Target, human interleukin-36 gamma: SMCKPITGTINDLNQQVWTLQGQNLVAVPRSDSVTPVTVAVITCKYPEALEQGRGDPIYLGIQNPEMCLYCEKVGEQPTLQLKEQKIMDLYGQPEPVKPFLFYRAKTGRTSTLESVAFPDWFIASSKRDQPIILTSELGKSYNTAFELNIND

Starting design, a 75-residue minibinder: GPEPSPKQLAAYNAQIFGQILKQKYTWDKIQDILKNAKDPGLKAEFERLLKEYLKTGDEEVLQALVDVFEKMAAQ

Folding the sequences together gives this model.
Amino acid sequence: SMCKPITGTINDLNQQVWTLQGQNLVAVPRSDSVTPVTVAVITCKYPEALEQGRGDPIYLGIQNPEMCLYCEKVGEQPTLQLKEQKIMDLYGQPEPVKPFLFYRAKTGRTSTLESVAFPDWFIASSKRDQPIILTSELGKSYNTAFELNIND
Amino acid sequence: GPEPSPKQLAAYNAQIFGQILKQKYTWDKIQDILKNAKDPGLKAEFERLLKEYLKTGDEEVLQALVDVFEKMAAQ
Repeated sequence: SMCKPITGTINDLNQQVWTLQGQNLVAVPRSDSVTPVTVAVITCKYPEALEQGRGDPIYLGIQNPEMCLYCEKVGEQPTLQLKEQKIMDLYGQPEPVKPFLFYRAKTGRTSTLESVAFPDWFIASSKRDQPIILTSELGKSYNTAFELNIND
Repeated sequence: GPEPSPKQLAAYNAQIFGQILKQKYTWDKIQDILKNAKDPGLKAEFERLLKEYLKTGDEEVLQALVDVFEKMAAQ
């Protein structure tokens, strides 16, 4: 049978949810007037081709419209981007598509999401109404722990 | 909380620049424009302005950077 991505919502530990504003993911406070994106997750089938011990390698996307998150440089700086891309087309590739992969390291109810293409860079939120970004500075400047509210 | 390092500030500024260009272009198109730039003067100016913007986050530099990108796109 065909494998399907697991779907749900995502929030940081300051109760900010992800929303799509134009072509940007933005962290906003949860409220009745905010429609969180639906995230989609599917595990890469080639974990042995990737670094062990950093978390489960996943493809990460959103739905309606269907887009995938990926990491790419602007200049020399790693950035988090969205691309109109079917997550199952990435999953179906014969090799890991590293720019689109994140190591999901789960601890309790939260996960960090580290770029496979850019080790030590993590998906992060910051102050309200700011873009979801990548950071290499774990700790107090940005929020790198997320609750993925998915049926996994 | 603590202020981001210069490296993290540059990464943030890079993120903002990319998001601004994506208001008009797909990311694939942006990469094609940068890869296929023909005018070495425009390309050099783009690189200079990008370096300055990533360091400073200056909005006037950002506008100049976007303007140069648009000229490159029009080649």

The site spans target strands bearing Asn24, Tyr70, Glu72, Val74, Thr79, Trp121 and Ile133, and loops bearing Gln23, Pro131 and Tyr142. All structures and binding effects here come from computational prediction rather than laboratory tests. Every replacement is in the binder, and each design is compared with its parent, the best design so far.

## Design 1

Problem: Is Pro4His + Gln8Tyr a downgrade from the start?

Solution: No, it is predicted to be a lateral move. Neither version is placed reliably on the target, so these changes in the opening loop and helix 1 cannot be read from contacts. The parent stays.

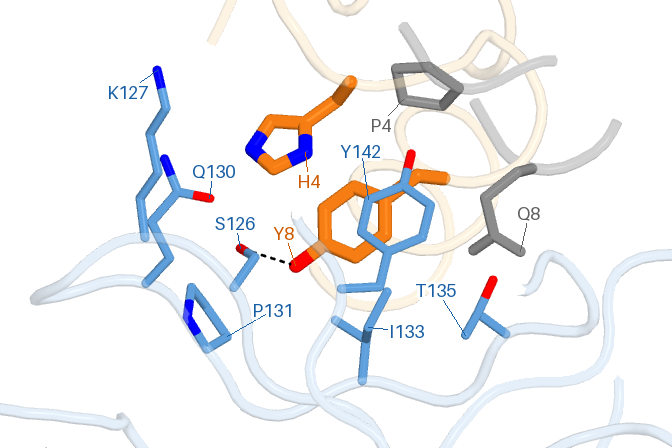
Pro4His + Gln8Tyr near target Pro131, Ile133 and Tyr142, with old side chains gray, new ones orange and target residues blue. Only one of the repeated predictions is pictured each time, with dashes for its possible hydrogen bonds; the description keeps to bonds found in a majority of the models.

## Design 2

Problem: What is the likely effect of Pro2Glu + Gln31Lys?

Solution: A predicted loss in binding, so both are dropped. They add charges to the opening loop and helix 2, but the binder's placement remains too uncertain to suggest a cause.

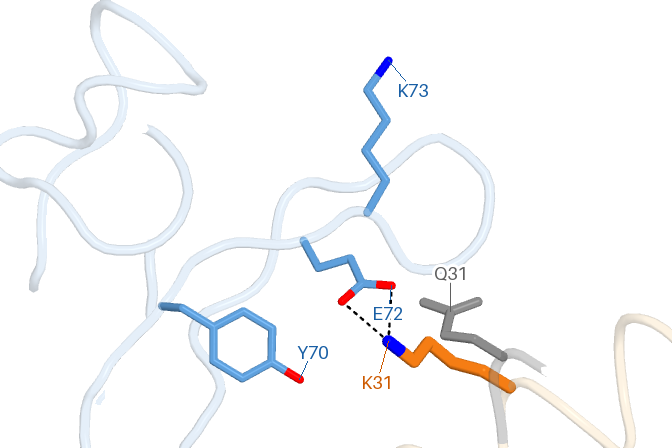
Gln31Lys near target Tyr70, Glu72 and Lys73.

## Design 3

Problem: Is Ile16Val + Gln19Ala + Leu50Tyr favourable for binding?

Solution: Yes, the predicted gain is large, and this becomes the parent. The binder now has a credible pose. In helix 1, Val16 and Ala19 rest against target Pro131, and Ala19's backbone hydrogen-bonds to target Asn24. Tyr50, in helix 3, only grazes target Val74 and Gln77. Smaller side chains may let helix 1 approach more closely, though no replacement is tested alone.

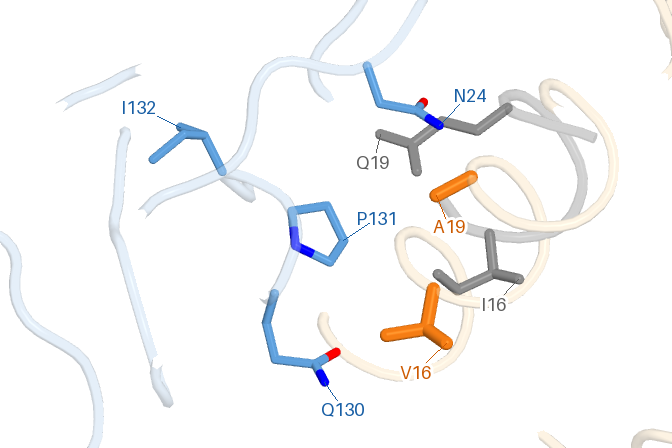
Ile16Val + Gln19Ala near target Asn24 and Pro131.

## Design 4

Problem: Does Gly18Leu improve or worsen binding?

Solution: It improves predicted binding and is kept. Glycine in helix 1 made no lasting contact, whereas leucine meets target Thr79, as binder Gln15 now does. Added nonpolar contact and leucine's greater helix preference plausibly outweigh two losses: binder Val16 leaves target Pro131, and binder Lys22 loses its hydrogen bond to target Asn24.

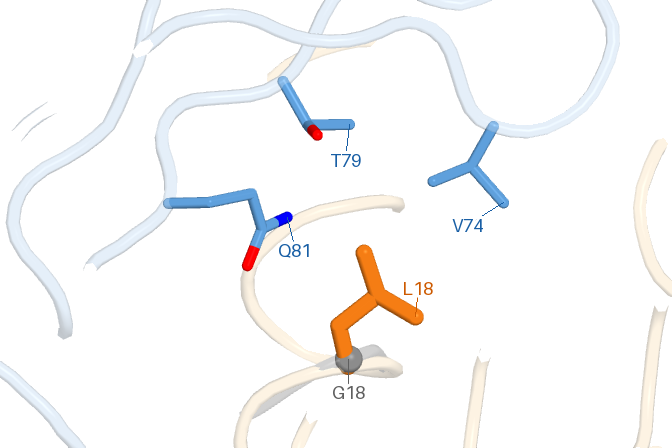
Gly18Leu near target Val74, Thr79 and Gln81.

## Design 5

Problem: Comment on whether Gln31Ser + Tyr50Ile favours or disfavours binding.

Solution: It strongly disfavours predicted binding, and the parent stays. Binder Gln31 hydrogen-bonded to target Glu72, while binder Tyr50 lay against target Val74 and bonded to its backbone. The new design has no dependable pose. Serine may be too short to reach, and isoleucine lacks a hydroxyl, but their effects are not separated.

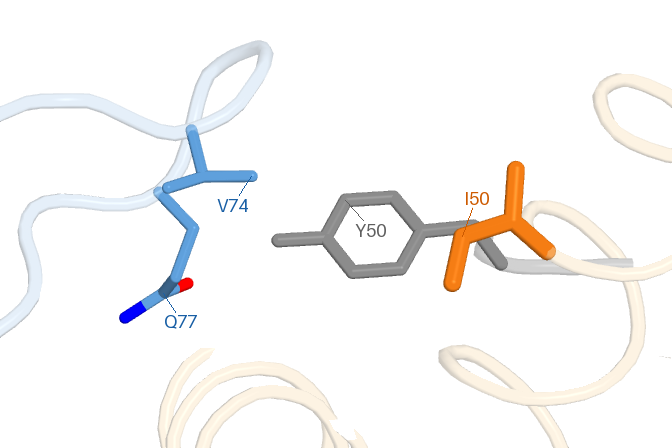
Tyr50Ile near target Val74 and Gln77.

## Design 6

Problem: Does Lys7Tyr enhance binding?

Solution: No, modelled binding is essentially unaltered, and lysine stays. Either side chain reaches from helix 1 to target Trp121 and Ser136, suggesting that lysine's hydrocarbon stem serves as well as a ring.

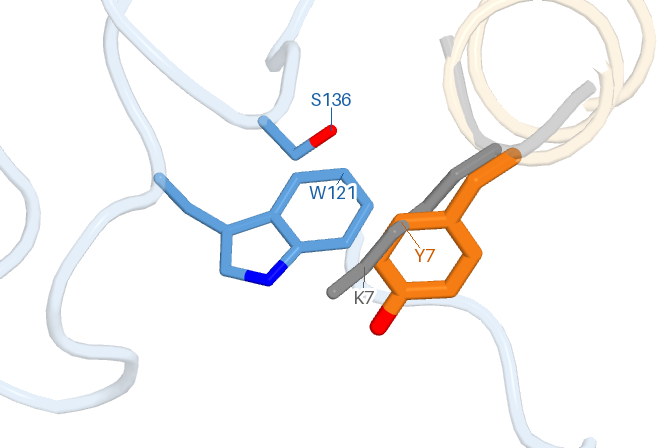
Lys7Tyr near target Trp121 and Ser136.

## Design 7

Problem: Should Tyr12Ile + Trp27Phe be considered a downgrade?

Solution: No, it is computed to be about level, and the parent stays. In helix 1, Ile12 gives up a hydrogen bond to target Gln130 but still meets target Ile133 and Tyr142. In helix 2, Phe27 gives up one to target Tyr70 but still covers target Val74 and Gln81. Preserved packing and new bonds from binder Ser5 and Gln8 to target Glu137 may compensate.

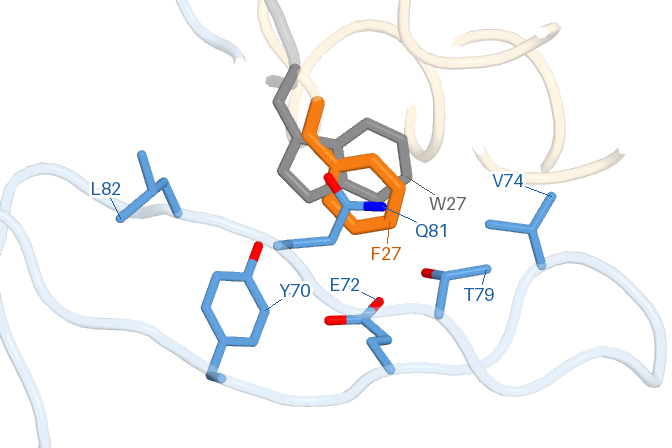
Trp27Phe near target Tyr70, Glu72, Val74 and Gln81.

## Design 8

Problem: What effect is expected from Tyr50Leu?

Solution: Likely no real change, and tyrosine stays. Leucine loses both the packing and the hydrogen bond at target Val74, so these appear dispensable. This reversal also suggests that Design 3 owed more to its helix 1 pair.

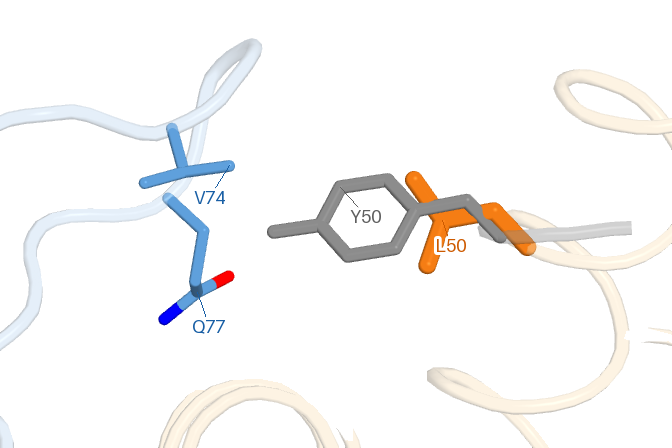
Tyr50Leu near target Val74 and Gln77.

## Design 9

Problem: Is Pro4Met + Ala19Asn + Gln31Arg a favourable change?

Solution: No, it is predicted to be highly unfavourable and is dropped. Binder Pro4 sat against target Ser141 and Tyr142, while methionine only brushes the latter. Binder Asn19 hydrogen-bonds to target Asn24 but lacks alanine's contact with target Pro131. Binder Arg31 turns a hydrogen bond with target Glu72 into a salt bridge and also bonds to target Tyr70. The lost packing may outweigh those additions.

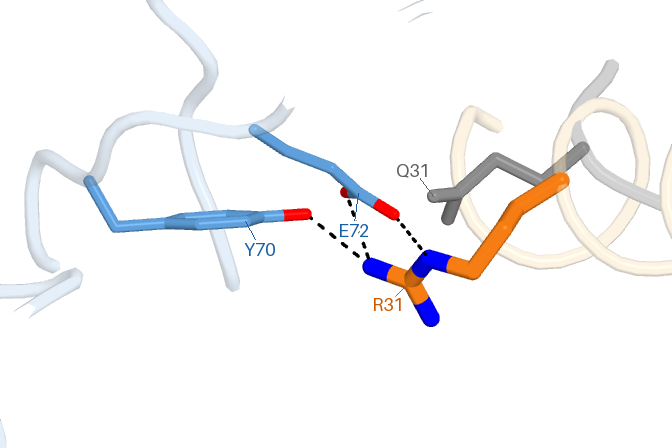
Gln31Arg near target Tyr70 and Glu72.

## Design 10

Problem: Can you tell whether Glu3His + Ala14Gln improves or worsens binding?

Solution: It greatly worsens predicted binding, and the parent stays. Binder Glu3 bonded through its backbone to target Ser141, and Ala14 in helix 1 skimmed target Gln77 and Thr79. The pose is now uncertain. Glutamine may crowd that strand surface, but either replacement could be responsible.

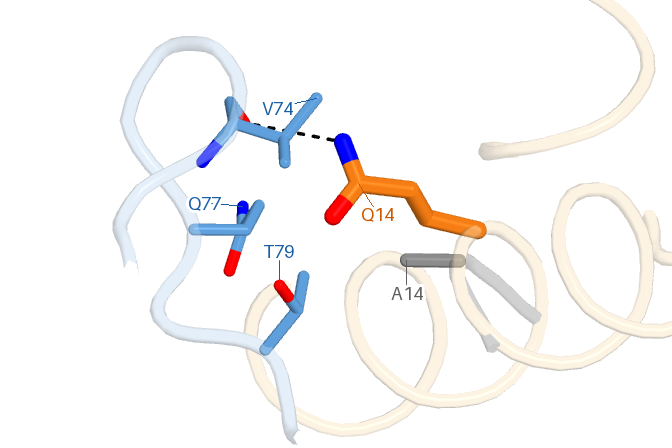
Ala14Gln near target Val74, Gln77 and Thr79.

## Design 11

Problem: Comment on whether Gln15Lys favours or disfavours binding.

Solution: It heavily disfavours modelled binding and is dropped. From helix 1, glutamine nestled among target Thr79, Leu80 and Ile133 and hydrogen-bonded to that leucine's backbone. With lysine, no reliable pose remains. This partly nonpolar patch probably suits a neutral amide better than a charge.

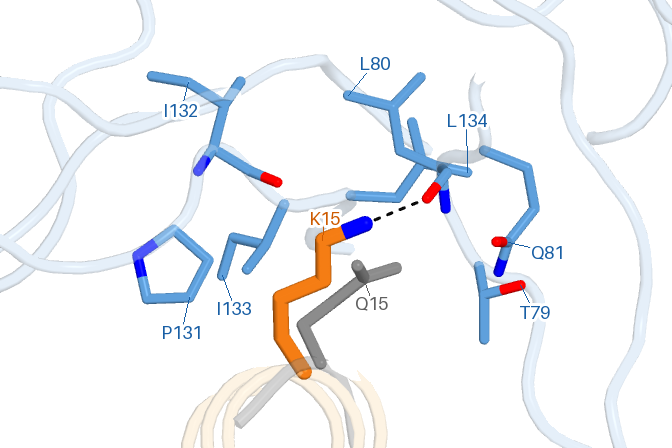
Gln15Lys near target Thr79, Leu80 and Ile133.

## Design 12

Problem: Does Gln31Arg + Leu34Ile enhance binding?

Solution: Yes, predicted binding rises slightly, and this becomes the parent. Where glutamine only hydrogen-bonded to target Glu72, arginine forms a salt bridge and also bonds to target Tyr70. Binder Trp27 gains a bond to the same glutamate. Position 34 in helix 2 hardly reaches target Val74 either way. Charge pairing is the likelier contributor, which would point to the other replacements as the trouble in Design 9.

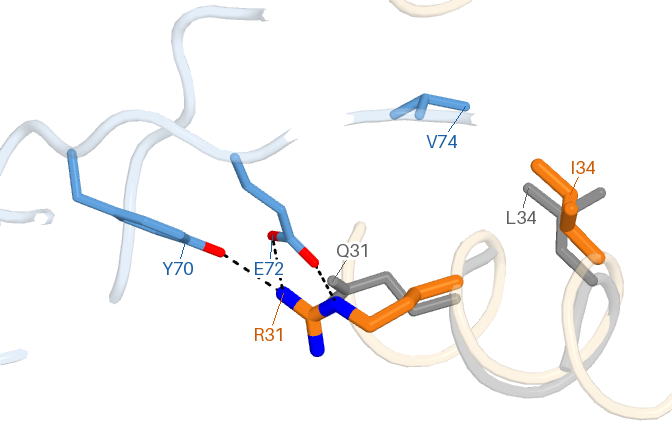
Gln31Arg + Leu34Ile near target Tyr70, Glu72 and Val74.

## Design 13

Problem: Is Thr26Lys a downgrade from the parent?

Solution: No, the prediction is a sideways step, and threonine stays. Both side chains in this binder loop merely graze target Gln23, so the added charge probably has little to act on.

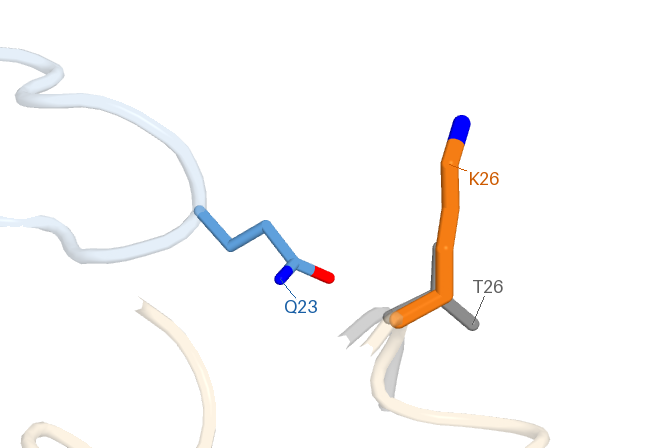
Thr26Lys near target Gln23.

## Design 14

Problem: What is the likely effect of Glu47Asp + Tyr50Phe?

Solution: No real change is predicted, and the parent stays. Neither acid at position 47 in helix 3 holds a target contact. Binder Phe50 still rests on target Val74 but cannot bond to its backbone, while binder Lys35 gains a salt bridge to target Glu72.

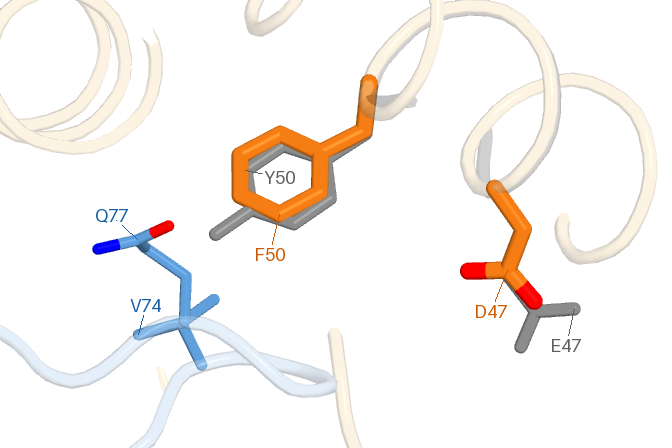
Glu47Asp + Tyr50Phe with target Val74 and Gln77.

## Design 15

Problem: Is Tyr50Phe alone favourable?

Solution: It is computed to be neutral and is not kept. The ring again meets target Val74 without the hydrogen bond, supporting the inference that the hydroxyl adds little.

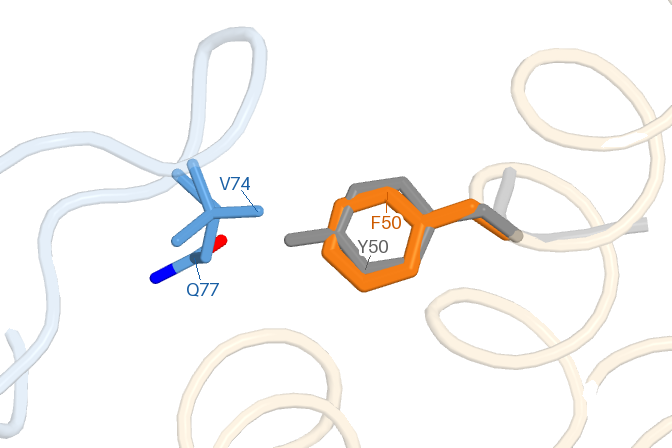
Tyr50Phe near target Val74 and Gln77.

## Design 16

Problem: Does Pro2Glu + Gln8Glu + Tyr50Leu improve or worsen binding?

Solution: It sharply worsens expected binding, and the parent stays. Binder Glu2 loses proline's packing against target Lys140. Binder Glu8 leaves target Ser136 and bonds to the backbone of target Lys140 instead, while binder Leu50 scarcely meets target Val74. Two bonds from the binder backbone to target Gln23 also disappear. Since Tyr50Leu was tolerated earlier, the glutamates are the likelier cause, perhaps through repulsion from target Glu137.

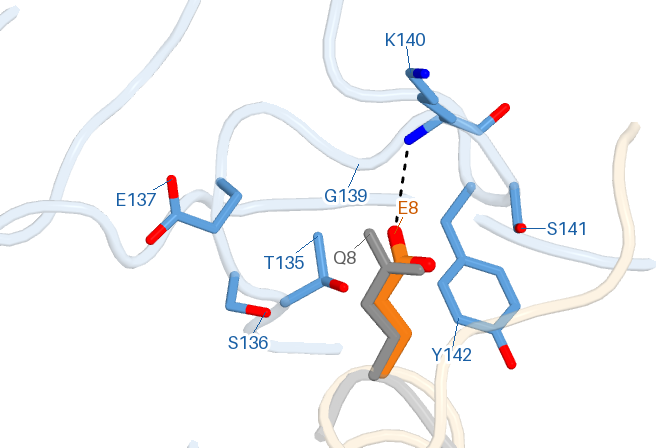
Gln8Glu near target Ser136, Glu137, Lys140 and Tyr142.

## Design 17

Problem: Comment on whether Gln8Phe + Tyr25Gln + Trp27Thr favours or disfavours binding.

Solution: It strongly disfavours predicted binding, leaves no trustworthy pose and is dropped. Phenylalanine cannot supply binder Gln8's hydrogen bond to target Ser136. Threonine is probably too small to stand in for binder Trp27 across target Tyr70, Glu72, Val74 and Gln81. Binder loop residue Tyr25 held target Gln23 through its backbone, which glutamine could also do. The blame cannot be apportioned.

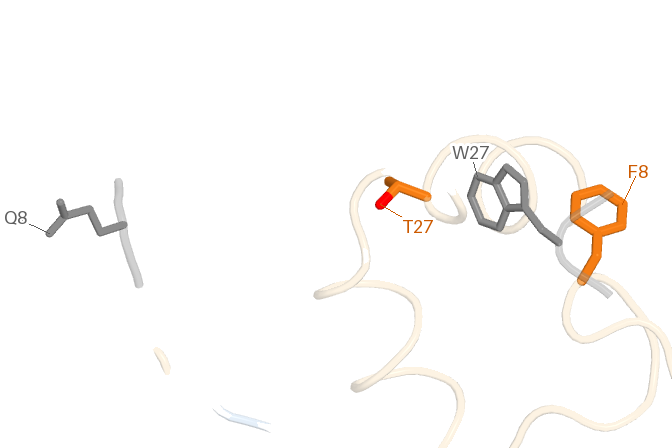
Gln8Phe + Trp27Thr, with the old binder laid onto the new pose.

## What the predictions favour

The best is Design 12, predicted to bind far better than the start. It carries Ile16Val + Gly18Leu + Gln19Ala + Gln31Arg + Leu34Ile + Leu50Tyr.

Its sequence: GPEPSPKQLAAYNAQVFLAILKQKYTWDKIRDIIKNAKDPGLKAEFERLYKEYLKTGDEEVLQALVDVFEKMAAQ

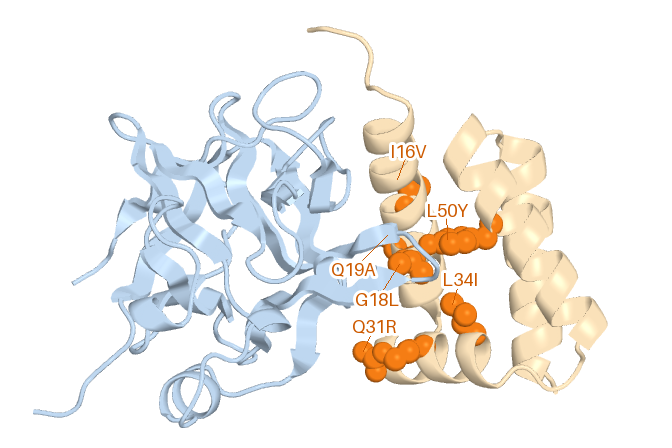
The final complex, with the target pale blue, the binder pale orange and side chains that differ from the start as orange spheres.

Along binder helix 1, the predictions favour glutamine at 15 for the backbone of target Leu80, leucine at 18 against target Thr79, and small nonpolar residues at 16 and 19 beside target Pro131. The first two rest on single replacements, the last on combined ones. Combined replacements also suggest keeping binder Pro2, Pro4 and Gln8 along target residues 136 to 142.

In helix 2, they favour an aromatic ring at 27 over target Val74 and Gln81 and, modestly, arginine at 31 opposite target Glu72. Binder positions 7 and 12 appear to accept other side chains that preserve packing, while 26, 47 and 50 tolerate some variation.

The clearest thing to avoid is lysine at binder position 15. Larger residues at 14 or 19, acids at 2 or 8, and short polar residues at 27 or 31 are also suspect, though each fared poorly only alongside other replacements.